# Antibody replacements at the surface of a YdhG-like protein

The target, a YdhG-like domain-containing protein from Alphaproteobacteria: MADLPTETLAVVQELSALIRAAHPGLVEGIKWNAPSFALDGTDLVTLGLQRDGTARLVLHRGAKAKDNSDFRFDDPDGLADWPAPDRGVVVIKNSTEMAAKAEPLVAMVRRWVGA

The starting antibody Fv: VH: EVHLQQSGPELVKPGASVKMSCKTSGYTFTYYAMHWMKQSHGKSLEWIGGIMTYSGVATYNQKFKVRATLTVGRSSSTAYMDLRSLTSEDSAVYYCVRQDILESYGLAVWGAGTTVTVSS VL: DIVLTQSPGSLTVSLGQRATISCRASESLLDFGDNYLHWYQQKPGQSPKLLIYRASELEFGIPARFNGSGSGTDFALTINPVEADDVATYFCQQDEDSPYTFGGGTKLEIK

The predicted pose of the binder on its target:
Amino acid sequence: MADLPTETLAVVQELSALIRAAHPGLVEGIKWNAPSFALDGTDLVTLGLQRDGTARLVLHRGAKAKDNSDFRFDDPDGLADWPAPDRGVVVIKNSTEMAAKAEPLVAMVRRWVGA
Amino acid sequence: EVHLQQSGPELVKPGASVKMSCKTSGYTFTYYAMHWMKQSHGKSLEWIGGIMTYSGVATYNQKFKVRATLTVGRSSSTAYMDLRSLTSEDSAVYYCVRQDILESYGLAVWGAGTTVTVSS
Amino acid sequence: DIVLTQSPGSLTVSLGQRATISCRASESLLDFGDNYLHWYQQKPGQSPKLLIYRASELEFGIPARFNGSGSGTDFALTINPVEADDVATYFCQQDEDSPYTFGGGTKLEIK
């Protein structure tokens, strides 16, 4: 893996800045070899760049497999795929898509982290 | 060509501190994270921690958090690890390892290691 | 911490034979459809070299005789056929959860 898509790396860095601004209590760290953002010690948002050049933003509640029978989170704009009620995946393919999704994504992240 | 140049070997006494460096070339330093690994002779590797080079934010293995400090010098494209209060159990090879800001695809870019020997 | 248990600790095979190295995780490494388990080769005096990522994907430049398999908690690295250049220690590593952890290693020798 000698060369990475420069545009997609820039998107991940923009996403990091956007998330960092979403809640003053978020602490940036590393999870899954990628920037991750925790509140009160629990990772809630983790980023990633795929080898196909897409960027991902993962909404989660840190620990694997939780009882989510009472957990509800609305995604009215359809921004994410939801493999579980408390685990969402947003895909950003390029800078154009980042620009288009930036505002609704910030709003979603703020709701996710409880702002 | 991507290169991670680690600082030379260290011979120190118990209780001392060492600061080792990992100077990078062939890529944009701030686009990647840097990890540090410990390997005692004949043994497996332990993850010490990682640092996001663009922000300077570090995450530590709790085992090392009290004694290890990760920093970066962005203008020199260099990552540093300071390890304090050394004992004979800290004698090991320490690797810097470049990590893409990606979901995990394993760790492909390693330095050659810095050997630290703590002698009584 | 997620514990990775490798077996065997050492393995001696003849040239041209198959070698199989096992790695078992104390917790599932399968998340979002991917297994966060990677395999490395380390020759004496050298840094680790990535062989296989995400359990089964061959890293660029690694010969096809290296093969990774398994999912969840049980994984294997198979080398077939074993060549003289394969004398090394092999490690599995997980980055599903912090801290990242490594297996204890398997030393491969040729007889």

The site combined a helix bearing Leu9 and Ser16, a strand and loop running from Glu28 to Pro35, and a patch around Leu49, Arg51 and Arg56. The heavy chain (HC) reached all three, while the light chain (LC) lay mainly against Lys31, Trp32, Asn33 and Arg87. Antibody residues are labelled HC or LC and numbered sequentially along each chain; unlabelled residues are the target's.

All structures and outcomes here came from computation, and none was measured. Each mutant was built on, and compared with, the incumbent, the best design up to that point.

## HC Ile59 and HC Gln106

Isoleucine in place of HC Thr59, with glutamine in place of HC Gly106, was predicted to impair binding. The threonine had hydrogen-bonded to the Ile30 backbone, which an isoleucine side chain cannot do, and the glycine had only grazed Asn33. The mutant could not be placed reliably, so its contacts were unknown.

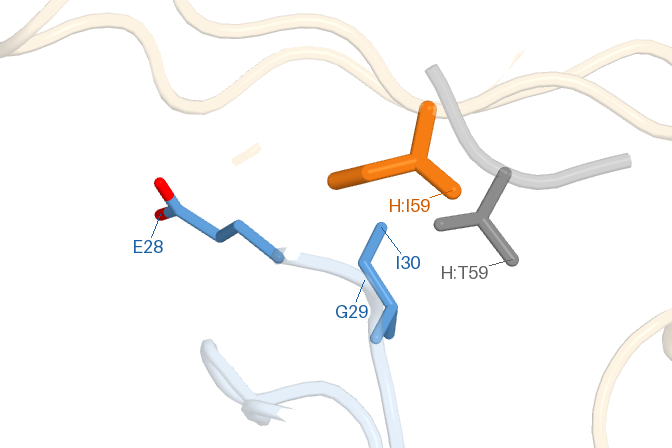
Isoleucine in place of HC Thr59 near Glu28, Gly29 and Ile30, with the old side chain gray, the new one orange and target residues blue. Dashes in these pictures mark polar contacts in a single prediction; the text follows the consensus of the predictions, so the two can differ.

## HC Gly99 and LC Asn36

With glycine in place of HC Gln99 and asparagine in place of LC Tyr36, predicted affinity increased, and this mutant became the incumbent. The glutamine's hydrogen bond to Asn33 disappeared, but neighbouring HC Asp100 gained a backbone hydrogen bond to Asn33 and a salt bridge with Arg51. Glycine may have let the CDR-H3 loop settle differently. LC position 36 had no persistent target contact either way, though an indirect contribution remained possible.

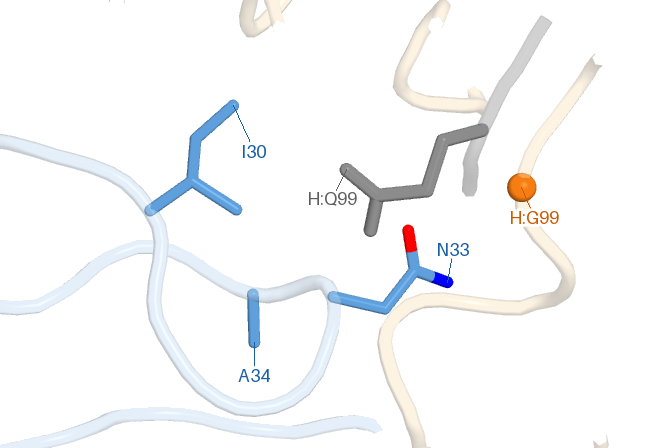
Glycine in place of HC Gln99, beside Ile30, Asn33 and Ala34.

## HC Leu99 and HC Val102

Leucine in place of HC Gly99 and valine in place of HC Leu102 were predicted to be severely damaging, and no dependable complex emerged. HC Leu102 had packed against Ala34, Gly48 and Leu49 and paired its backbone with Leu49. The shorter valine may have underfilled that space, while leucine may have crowded HC position 99.

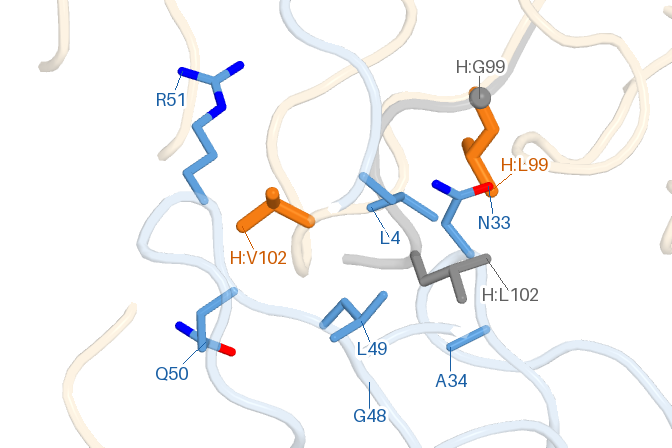
HC Val102 and HC Leu99 near Asn33, Ala34 and Leu49, with the mutant superposed on the earlier pose.

## LC Ile97 and LC Val100

Putting isoleucine in place of LC Asp97 and valine in place of LC Tyr100 was expected to hurt badly. The aspartate had formed a salt bridge with Lys31, and the tyrosine a hydrogen bond to the Asn33 backbone. The mutant's orientation was uncertain, but neither hydrocarbon side chain could have supplied those polar interactions.

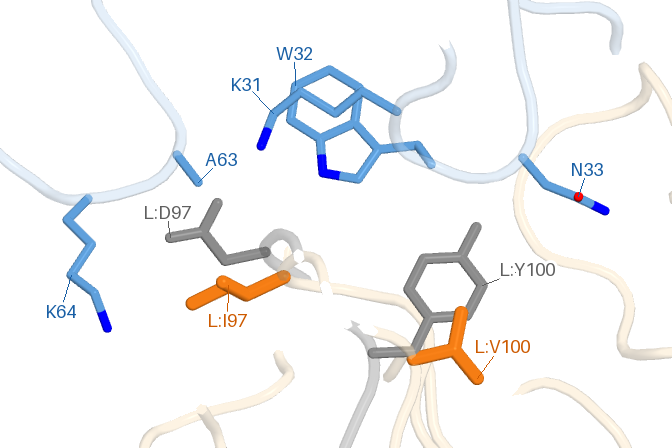
LC Ile97 and LC Val100, with Lys31, Trp32 and Asn33.

## HC Leu52 and LC Ser31

Leucine in place of HC Met52, together with serine in place of LC Asp31, was predicted to be advantageous, and both were carried forward. Leucine kept the packing against Ile30 and Pro35 and exchanged Ala34 for Glu28. Serine stayed against Trp32 but gave up the salt bridge with Arg87, which was apparently dispensable. LC Glu96 also recovered a hydrogen bond to Trp32.

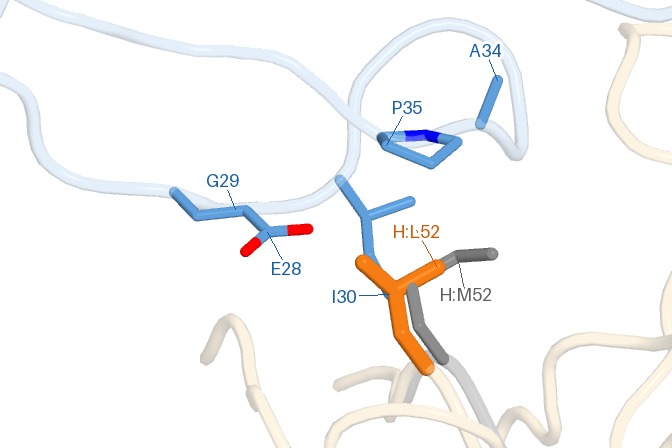
Leucine in place of HC Met52, facing Glu28, Ile30 and Pro35.

## HC Trp52 and HC Asn103

Predicted affinity decreased sharply with tryptophan in place of HC Leu52 and asparagine in place of HC Glu103. Tryptophan touched the same residues as leucine. Asparagine traded the Arg56 salt bridge for a hydrogen bond and reached Leu47 and Gly48, but lost the backbone bond to Asn33. HC His35 lost its hydrogen bond to Asn33 too, so a disturbed grip on that residue was a plausible cause.

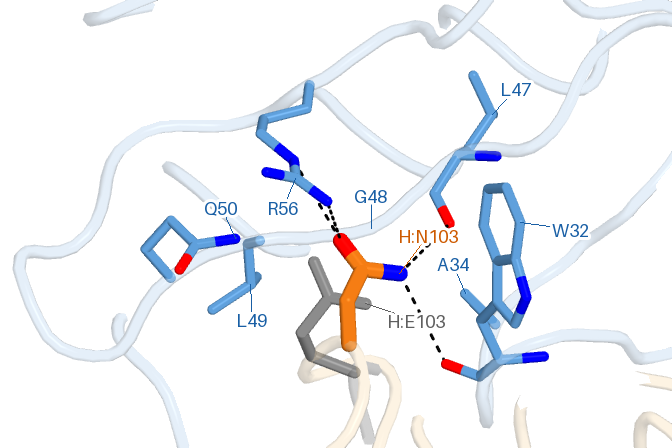
Asparagine in place of HC Glu103, near Leu47, Gly48 and Arg56.

## HC Tyr35 and HC Phe105

Tyrosine in place of HC His35 and phenylalanine in place of HC Tyr105 were predicted to impair binding greatly, leaving no trustworthy arrangement to inspect. The histidine had hydrogen-bonded to Asn33, where a longer ring may not have fitted. Phenylalanine lacked the hydroxyl with which HC Tyr105 had bonded to the Arg51 backbone.

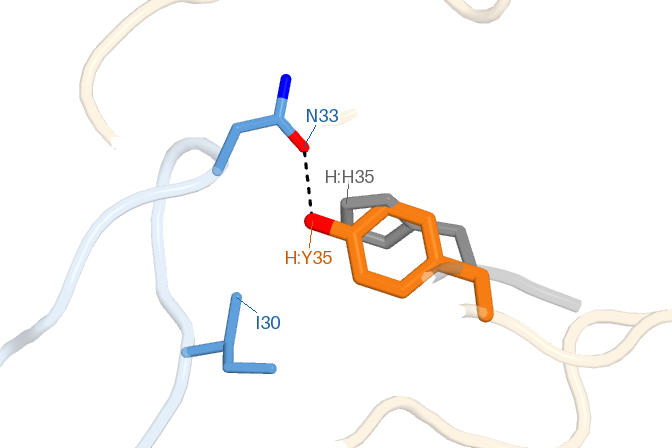
Tyrosine in place of HC His35, near Ile30 and Asn33.

## HC Phe102 and HC Gly103

Phenylalanine in place of HC Leu102 and glycine in place of HC Glu103 were expected to help, and the pair entered the incumbent. The ring retained leucine's contacts and extended to Val12 on the helix. Glycine surrendered the Arg56 salt bridge but formed backbone-to-backbone hydrogen bonds with Trp32 and Asn33. Fuller hydrophobic packing and a closer main-chain fit probably outweighed the lost charge pair.

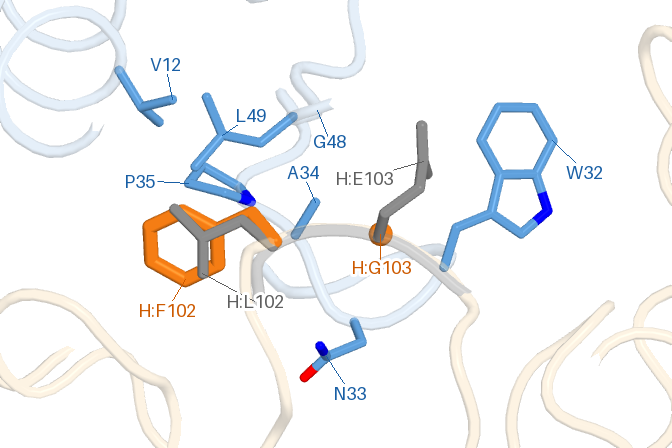
HC Phe102 and HC Gly103 among Val12, Trp32, Asn33, Pro35 and Leu49.

## HC Thr103 and LC Tyr96

For threonine in place of HC Gly103 and tyrosine in place of LC Glu96, predicted affinity fell steeply. No clear docking was found. A branched side chain may have obstructed the close backbone approach that glycine had allowed. The glutamate had hydrogen-bonded to Trp32 and formed a salt bridge with Lys64, which neutral tyrosine could not reproduce.

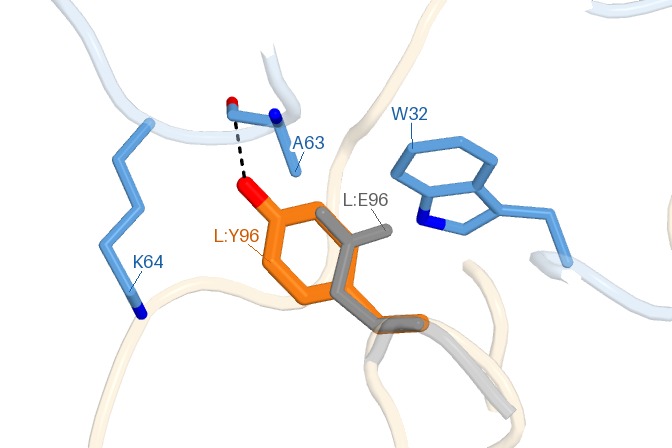
Tyrosine in place of LC Glu96, near Trp32, Ala63 and Lys64.

## HC Ile31, HC Ala50, LC Pro30 and LC Asp96

This mutant had isoleucine in place of HC Tyr31, alanine in place of HC Gly50, proline in place of LC Leu30 and aspartate in place of LC Glu96. It was predicted to improve binding and became the incumbent.

Isoleucine kept Leu9 and left Thr6 and Gln13 for Leu4, Thr8, Val12 and Leu49, a largely hydrophobic patch well suited to it. Alanine packed against Ile30, which glycine had scarcely reached. The proline backbone accepted a hydrogen bond from Lys64, where leucine had made no lasting contact, and aspartate preserved the Lys64 salt bridge. The individual contributions could not be separated.

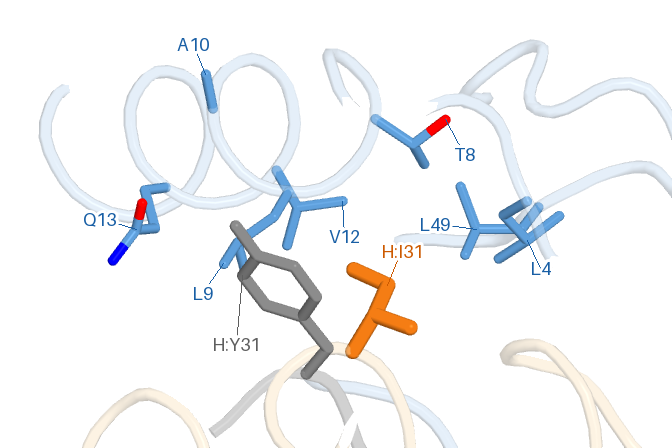
Isoleucine in place of HC Tyr31, among Leu4, Thr8, Leu9, Val12 and Leu49.

## HC Tyr101, HC Arg102, LC Tyr30 and LC Asp31

Tyrosine in place of HC Ile101, arginine in place of HC Phe102, tyrosine in place of LC Pro30 and aspartate in place of LC Ser31 were together predicted to be highly damaging. HC Tyr101 kept Leu4 and Leu49 but lost Asn33, Gln50 and Arg51. Arginine merely brushed Leu49, vacating the ring's hydrophobic pocket, and LC Tyr30 lost the bond to Lys64. LC Asp31 restored the Arg87 salt bridge, evidently without compensating.

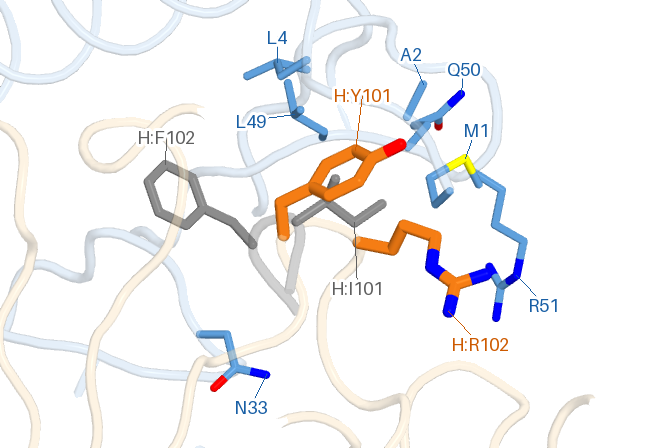
HC Tyr101 and HC Arg102, near Leu4, Asn33, Leu49 and Arg51.

## HC Leu35 and LC His32

Leucine in place of HC His35, with histidine in place of LC Phe32, was expected to hurt considerably. Leucine could not maintain the hydrogen bond to Asn33. The new histidine bonded to Arg87 but lost phenylalanine's packing on Trp32 and His60 and its backbone pairing with Ala63, seemingly a poor exchange.

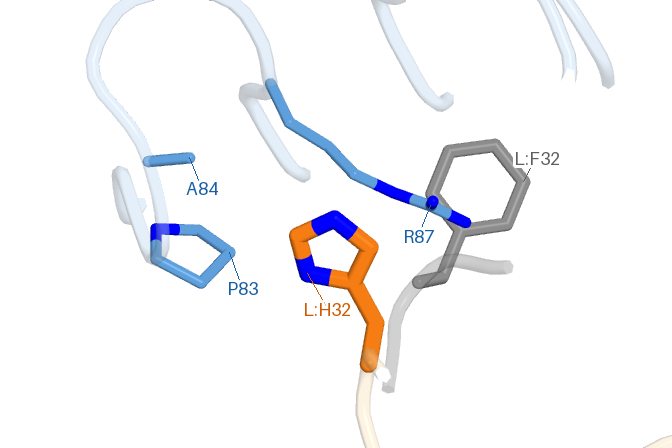
Histidine in place of LC Phe32 near Pro83, Ala84 and Arg87, with the old binder superposed on the new pose.

## HC Lys54 and LC Lys32

Predicted affinity decreased with lysine in place of both HC Tyr54 and LC Phe32. The tyrosine had covered Leu9, Val12, Gln13 and Pro35 while hydrogen-bonding to Glu28; lysine only skimmed Gln13. LC Lys32 retained just Trp32. Flexible, charged chains seemed poor substitutes for these broad rings.

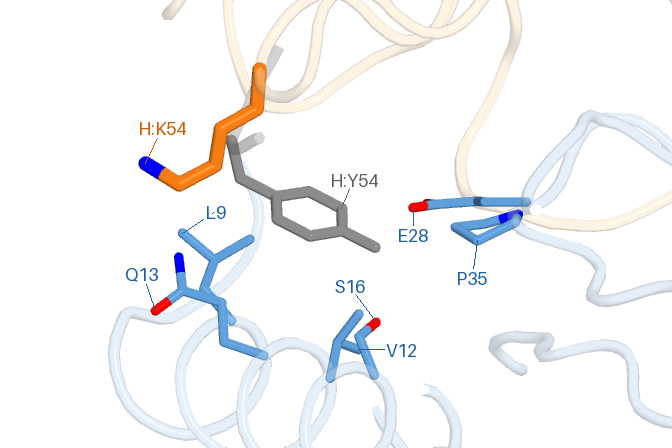
Lysine in place of HC Tyr54, near Val12, Gln13, Glu28 and Pro35.

## HC Lys57 and HC Arg102

Lysine in place of HC Val57 and arginine in place of HC Phe102 were predicted to impair binding severely. Valine had packed against Glu28, whereas lysine hardly touched it despite the opposite charge. Arginine turned toward Met1, Ala2 and Leu4, keeping some contact with Leu49 but abandoning Val12, Ala34 and Pro35. The pocket again appeared unsuited to a charge.

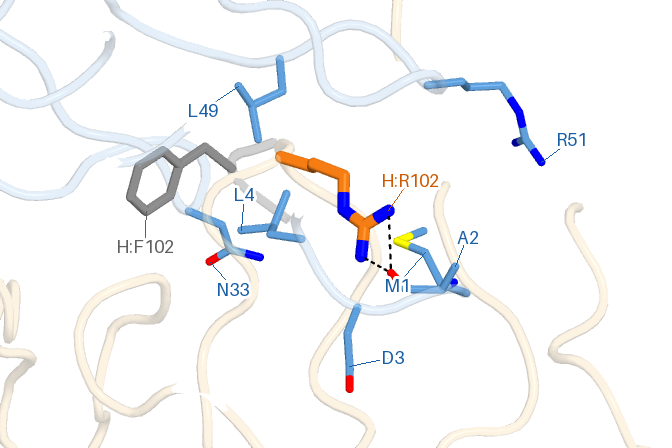
Arginine in place of HC Phe102, near Met1, Ala2, Leu4 and Leu49.

## HC Arg54 and LC Val96

Arginine in place of HC Tyr54 and valine in place of LC Asp96 were predicted to be damaging. Like lysine before it, arginine reached only Gln13 and formed no salt bridge with Glu28. Valine kept the backbone bond to Trp32 but forfeited the charge pairing with Lys64. Either loss could have contributed.

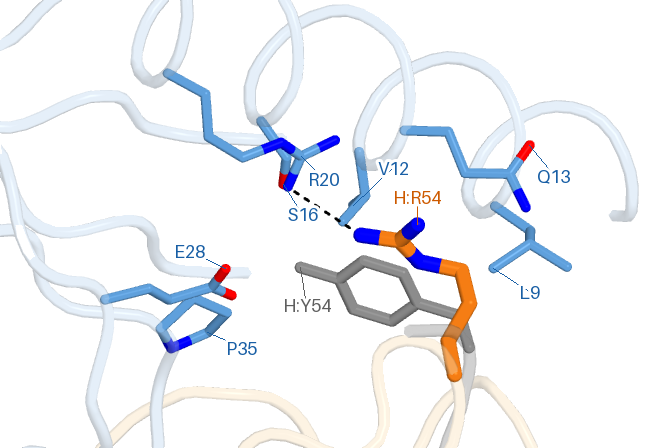
Arginine in place of HC Tyr54, near Gln13, Ser16, Arg20 and Glu28.

## The final design

The best design was the mutant that introduced HC Ile31, HC Ala50, LC Pro30 and LC Asp96. It also carried HC Leu52, HC Gly99, HC Phe102, HC Gly103, LC Ser31 and LC Asn36. Its interface was modelled with confidence, and its predicted binding was far better than the starting antibody's.

Its sequence: VH: EVHLQQSGPELVKPGASVKMSCKTSGYTFTIYAMHWMKQSHGKSLEWIGAILTYSGVATYNQKFKVRATLTVGRSSSTAYMDLRSLTSEDSAVYYCVRGDIFGSYGLAVWGAGTTVTVSS VL: DIVLTQSPGSLTVSLGQRATISCRASESLPSFGDNNLHWYQQKPGQSPKLLIYRASELEFGIPARFNGSGSGTDFALTINPVEADDVATYFCQQDDDSPYTFGGGTKLEIK

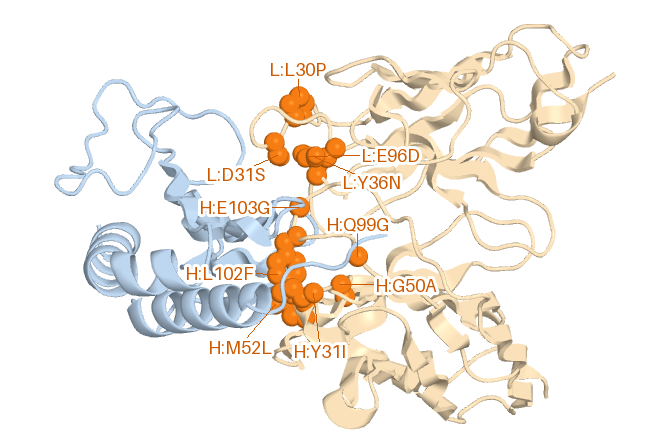
The final complex, with the target pale blue, the antibody pale orange and the replaced side chains as orange spheres.

## What the target wanted

Because replacements always came in groups, the preference at any one position was an inference. The predictions favored hydrophobic coverage of Leu9, Val12, Pro35 and Leu49, using isoleucine at HC 31 and HC 101, tyrosine at HC 54 and phenylalanine at HC 102. Beside Ile30 they favored HC Ala50, HC Leu52 and the hydrogen-bonding HC Thr59.

Around Trp32 and Asn33, they favored glycine at HC 99 and HC 103, polar contacts from HC His35 and LC Tyr100, and packing by LC Phe32. Acidic side chains at HC 100, LC 96 and LC 97 paired with Arg51, Lys64 and Lys31 respectively, whereas the salt bridges to Arg56 and Arg87 could be given up.

The predictions argued against positive charges in place of the interface's aromatic rings, added bulk at HC 99 or HC 103, and the loss of polar partners for Lys31, Asn33 and Lys64.